# A nanobody against a bacterial HicB-like antitoxin

Let us begin with a tryptophan. It sits on a helix of our target, a bacterial HicB-like antitoxin domain protein, in a site that also takes in several strands and the end of the chain.

Here is the target: MRYPIAIEPGDATHAFGVVIPDLPGCFSAGDTLDEAIDNAREAAELWLATVIEDGGSAPPARSFAEHHVNPEFFGWIWAVISIDPATLTTKNVNQCARFLGTS

And here is our starting binder, a nanobody of 124 residues: QLQLVESGGGLVQAGGSLRLSCTASGRTYFMGWFRQGPGKEREFVASIVGSRGRTYYADSVKGRFTISRDNAKNTLYLQMNSLKSEDTAVYYCAKLNGFIVGPGGQYKYLVDVWGKGTRVTVSS

Predicted starting complex, target first:
Amino acid sequence: MRYPIAIEPGDATHAFGVVIPDLPGCFSAGDTLDEAIDNAREAAELWLATVIEDGGSAPPARSFAEHHVNPEFFGWIWAVISIDPATLTTKNVNQCARFLGTS
Amino acid sequence: QLQLVESGGGLVQAGGSLRLSCTASGRTYFMGWFRQGPGKEREFVASIVGSRGRTYYADSVKGRFTISRDNAKNTLYLQMNSLKSEDTAVYYCAKLNGFIVGPGGQYKYLVDVWGKGTRVTVSS
Repeated sequence: MRYPIAIEPGDATHAFGVVIPDLPGCFSAGDTLDEAIDNAREAAELWLATVIEDGGSAPPARSFAEHHVNPEFFGWIWAVISIDPATLTTKNVNQCARFLGTS
Repeated sequence: QLQLVESGGGLVQAGGSLRLSCTASGRTYFMGWFRQGPGKEREFVASIVGSRGRTYYADSVKGRFTISRDNAKNTLYLQMNSLKSEDTAVYYCAKLNGFIVGPGGQYKYLVDVWGKGTRVTVSS
């Protein structure tokens, strides 16, 4: 399954931020564009697994034409992420989300 | 590698106030406060999300705690008012790679970096 993502470009004061318009309440960020995209996929997997565990279903992705008119995203970078439904198991999501800290 | 250093913890009487600070060694985007009480798992307290600084709070702290940040200083704050004995914990600053707001008010998060923690003790 595929979802469009809107990426706020980083600058001297903040890193890259990501909103996934079809997944309300799903947010991610990265220090580089590549990291922001990778982290968006991981956040989307966690969001989708949570909804499915609660008895819901994956929302359909709306068209880019529907999203690009939103002024909130003017000047942002657009990309598409792919989600493998097999990664939406509770075990895989819990392992990814539990701990990323160092030192 | 990014480092997070908390300060401002201490002993305070119930009903009192404390302000925690967390200084990041580099730029960030999503930041949050977590805490671990005695014999409990680490739990979410508050987060600040996006360039516009939208905030989210655990139900147990809403109306009493305020998260804020100063991007020029790479510093995150937690103002804690009307403290209760239940607020006794080690408080951790965190840099997040992801934050999920579920339909039932549940939060999930992808932590990249944890701070070392600062201890808050609330006495009766």

Numbering runs sequentially along each chain, with no antibody scheme. Every structure and outcome comes from comparing computed models, and nothing is measured. Each candidate is made from the best design so far, the incumbent, and judged against it.

## 1. F to S at position 99

Binder F99 makes a backbone hydrogen bond with target F27. With serine there, the predicted verdict is an impaired binder. The bond survives, but binder F30 loses target S28 and A29, so the ring may help shape the binding loops.

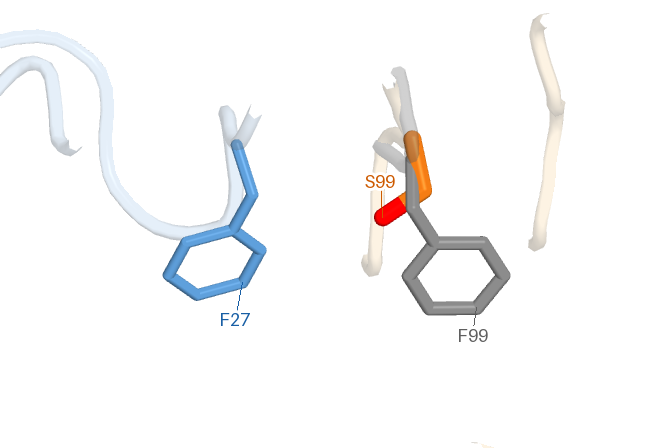
F to S at position 99 beside target F27, with the old side chain gray, the new one orange and the target blue. These views use one predicted model apiece and draw its polar contacts as dashes; a bond that most other predictions lack is treated as absent in the text.

## 2. I to V at position 100

Binder I100 nestles among target C26, A43, L46 and W47. The valine candidate's predicted affinity is similar, so the incumbent stays. Valine keeps L46 and W47, and new contacts elsewhere may offset its shorter reach.

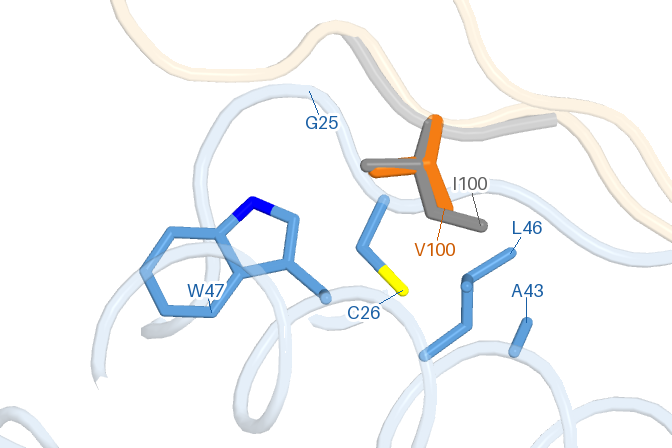
I to V at position 100, with target C26, A43, L46 and W47.

## 3. Y to W at position 109

Binder Y109 only grazes target L46. With tryptophan, the modelled binder outperforms the incumbent, and we carry the substitution forward. W109 lies along target G101, T102 and S103, bonding backbone to backbone with G101. The broader ring probably gives the target's tail a surface to settle on.

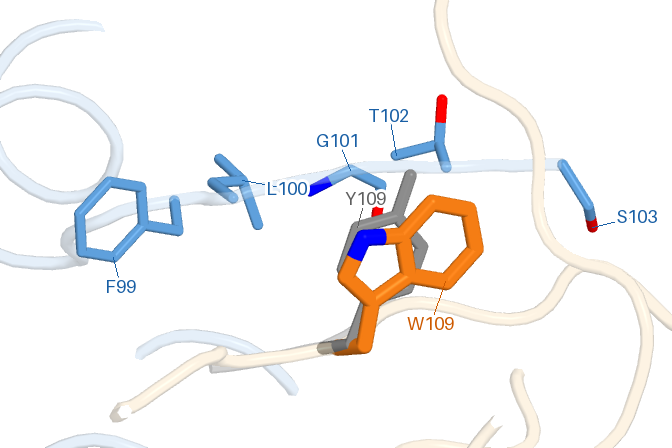
Y to W at position 109, with target F99 through S103.

## 4. T to A at position 28

Binder T28 pairs its backbone with target A15. Alanine here weakens predicted affinity. It makes no lasting target contact, which suggests that threonine's branched side chain holds the backbone in position for pairing.

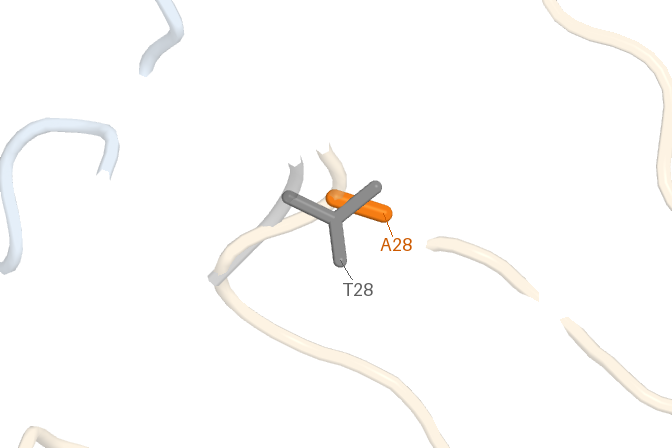
T to A at position 28, with no target residue near enough to draw.

## 5. R to L at position 27

Binder R27 hydrogen-bonds to the backbone of target D11 and D31 and rests against H14 and A15. Leucine leaves the computed hold looser. It touches only target T13, and its hydrocarbon side chain cannot donate hydrogen bonds, a likely reason for the loss.

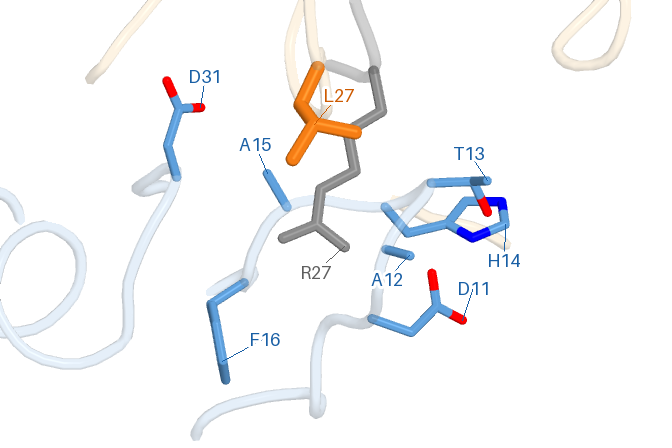
R to L at position 27, with target D11 through F16 and D31.

## 6. W to L at position 109 and V to M at position 111

Binder W109 covers target G101 through S103, while binder V111 touches target F99. Together, these substitutions are predicted to fall far short of the incumbent. The model finds no reliable placement for the binder, so we cannot read new contacts or divide the blame.

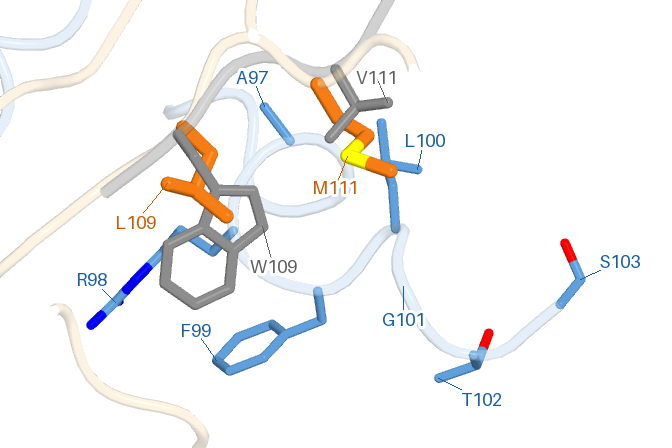
W to L at position 109 and V to M at position 111, with target A97 through S103.

## 7. G to I at position 98 and G to L at position 102

Binder G98 brushes target F27 and S28, and binder G102 has no consistent partner. The predicted verdict on replacing both is a greatly improved binder, which becomes the incumbent.

Binder I98 now meets target E42 and A43, and binder L102 meets target W47 and T50. Glycine has no side chain, so these hydrophobic groups plausibly fill empty space along the helix, and they may also stiffen the loop. Neither is tested alone, so the credit belongs to the pair.

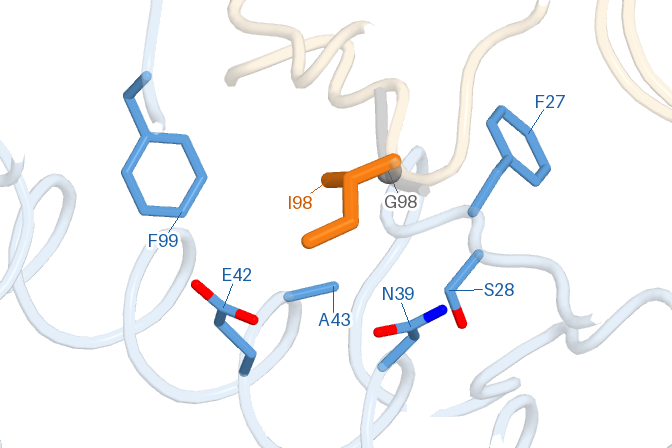
G to I at position 98, with target F27, S28, N39, E42 and A43.

## 8. F to Y at position 99

We return to binder F99 and its backbone bond with target F27. The tyrosine candidate's predicted affinity is far lower. That bond persists, while binder Y107 loses a hydrogen bond to target S103. The contacts hardly explain so large a drop, though serine and tyrosine may both bring a hydroxyl into a place suited to a nonpolar ring.

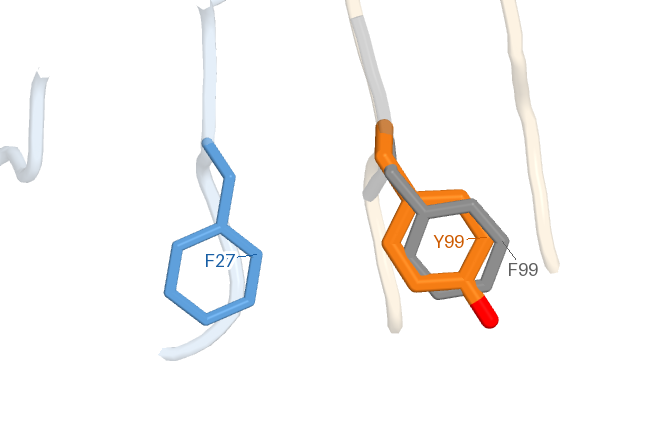
F to Y at position 99, with target F27.

## 9. F to I at position 30

Binder F30 lies across target F27, S28 and A29. With isoleucine, the modelled binder outperforms the incumbent and replaces it. I30 touches the same residues, and binder R27 gains contact with target A15. Perhaps the smaller, branched side chain lets the loop sit closer.

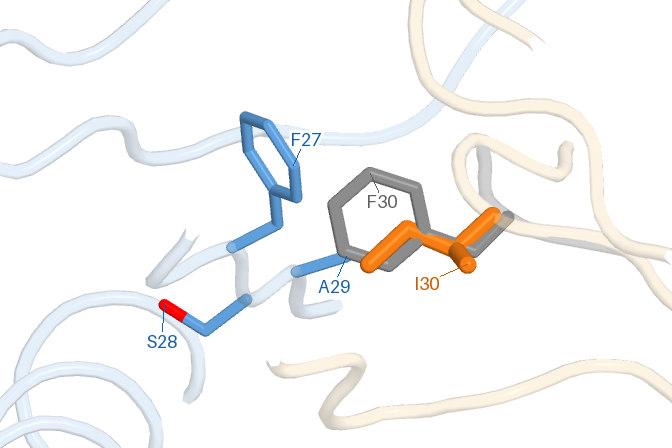
F to I at position 30, with target F27, S28 and A29.

## 10. L to S at position 110

Binder L110 now leans on target R98, F99 and L100. Serine leaves predicted affinity about as it is, and leucine stays. The packing gives way to a hydrogen bond with the backbone of target R98, apparently an even trade.

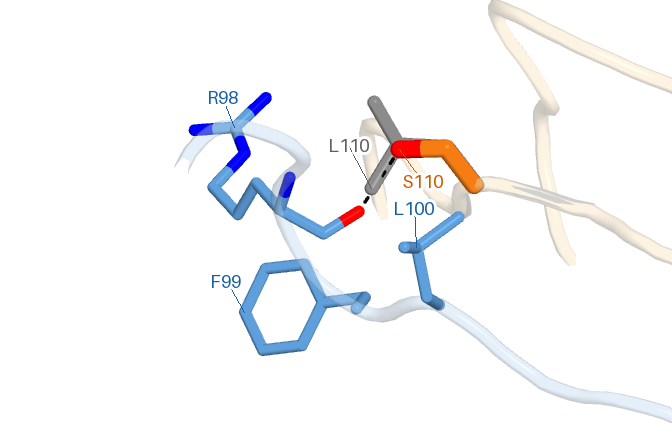
L to S at position 110, with target R98, F99 and L100.

## 11. I to N at position 100

In this incumbent, binder I100 touches target A43, L46 and W47. Asparagine leaves the computed hold much as it was and is not adopted. It meets target C26 and W47 and hydrogen-bonds to the A43 backbone, which may pay for placing an amide among hydrophobic neighbours.

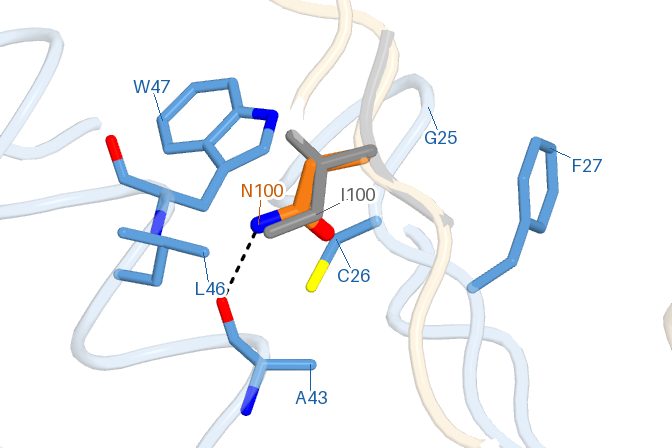
I to N at position 100, with target C26, A43, L46 and W47.

## 12. I to F at position 100

We start again from binder I100 against target A43, L46 and W47. The phenylalanine candidate is predicted to underperform the incumbent. Its ring keeps those partners and adds target C26 and F99, but binder N97 loses target N39. Since valine and asparagine are tolerated, the likely trouble is bulk displacing the loop.

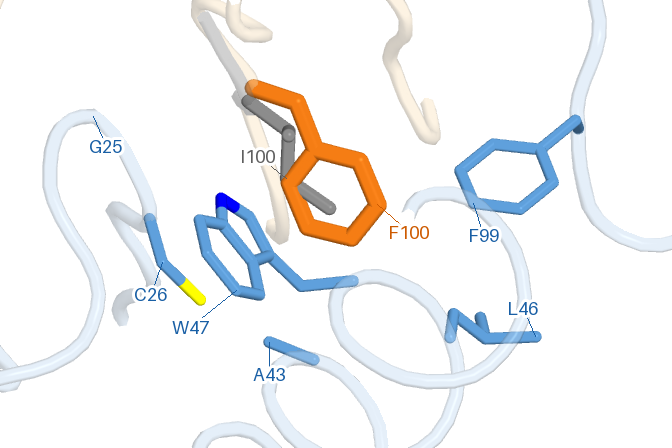
I to F at position 100, with target C26, A43, L46, W47 and F99.

## 13. Q to Y at position 106 and W to F at position 109

Binder Q106 skims target T50, T102 and S103, while binder W109 holds target G101 through S103. The predicted verdict is an equivalent binder, so the incumbent remains. Binder Y106 makes only glancing contact, and binder F109 rests on target L100 and G101 without the backbone bond. Shifted packing may compensate, though we cannot separate the substitutions.

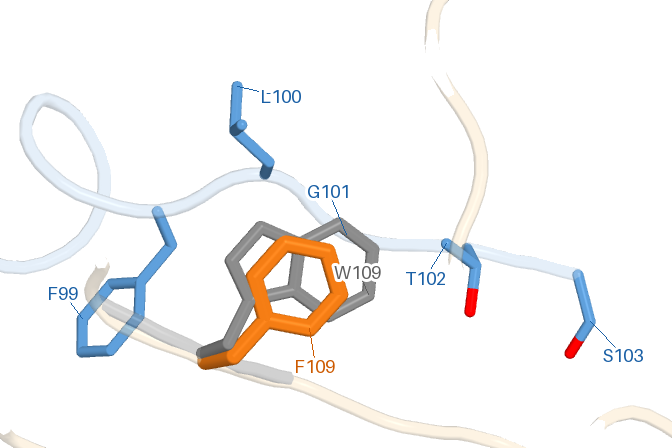
W to F at position 109, with target F99 through S103.

## 14. W to Q at position 109

Now binder W109, with its backbone bond to target G101, changes alone. The glutamine candidate has similar predicted affinity, and we keep tryptophan. Q109 pairs its backbone with target L100 instead, and binder W114 also reaches that residue. The target's tail seems able to settle in more than one way.

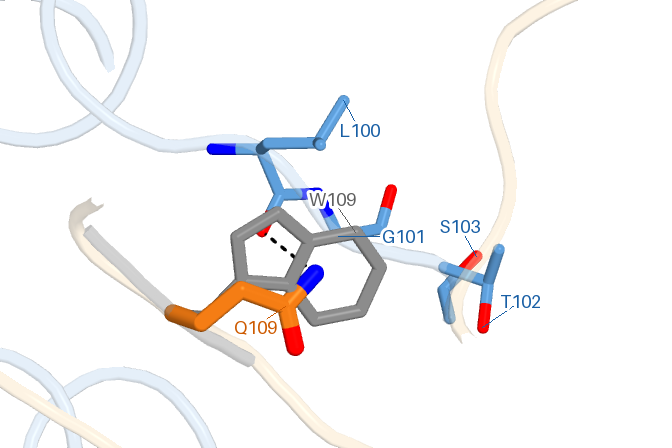
W to Q at position 109, with target L100 through S103.

## 15. R to N at position 52

Binder R52 forms a salt bridge with target E72. With asparagine, the modelled binder performs like the incumbent, which stays. N52 scarcely reaches target E72, so the bridge probably contributes little, as is common when water competes for the charges.

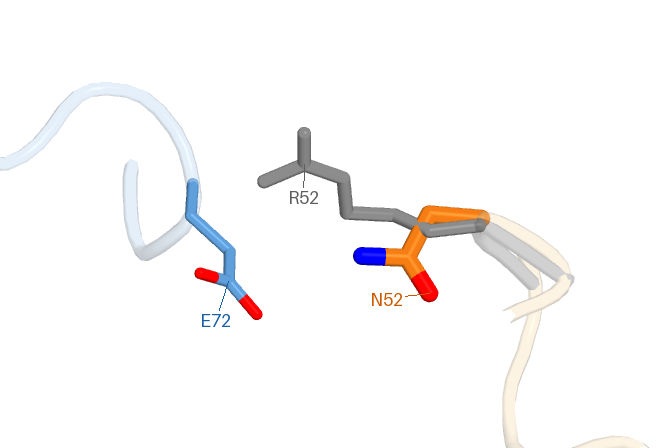
R to N at position 52, with target E72.

## 16. L to Y at position 110

Binder L110 still sits against target R98, F99 and L100. Tyrosine leaves predicted affinity essentially unchanged and is not carried forward. It hydrogen-bonds to target R98 and lies against R98 and F99. As with serine, a polar contact seems to make up for lost packing.

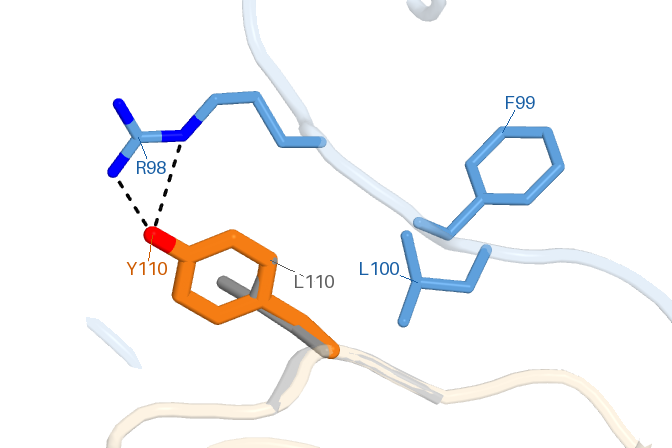
L to Y at position 110, with target R98, F99 and L100.

## What this target wants from a binder

The best design carries F to I at position 30, G to I at position 98, G to L at position 102 and Y to W at position 109. Its predicted interface is confident and ranks far above the start.

Here is its sequence: QLQLVESGGGLVQAGGSLRLSCTASGRTYIMGWFRQGPGKEREFVASIVGSRGRTYYADSVKGRFTISRDNAKNTLYLQMNSLKSEDTAVYYCAKLNIFIVLPGGQYKWLVDVWGKGTRVTVSS

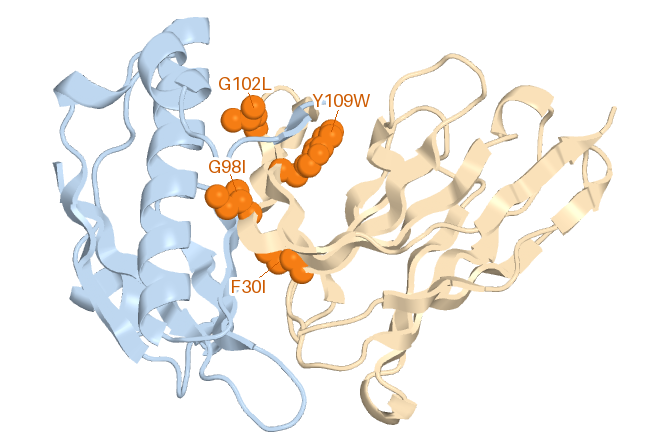
The whole final complex, with the target pale blue, the binder pale orange and side chains that differ from the start as orange spheres.

So we come back to our tryptophan, target W47. Along its helix, the predictions favor aliphatic side chains, with binder I98 and L102 together and a medium-sized residue at position 100. Along the target's strands, they favor backbone pairing through binder T28, N97 and F99, with I30 for packing and R27 for hydrogen bonds to the nearby loops.

At the target's tail, the models prefer tryptophan to tyrosine at binder position 109, although glutamine does about as well as tryptophan in the final design. Binder positions 52 and 110 accept the substitutions tried.

The predictions argue against serine or tyrosine at binder position 99, phenylalanine at 100, leucine at 27, alanine at 28, and leucine at 109 combined with methionine at 111.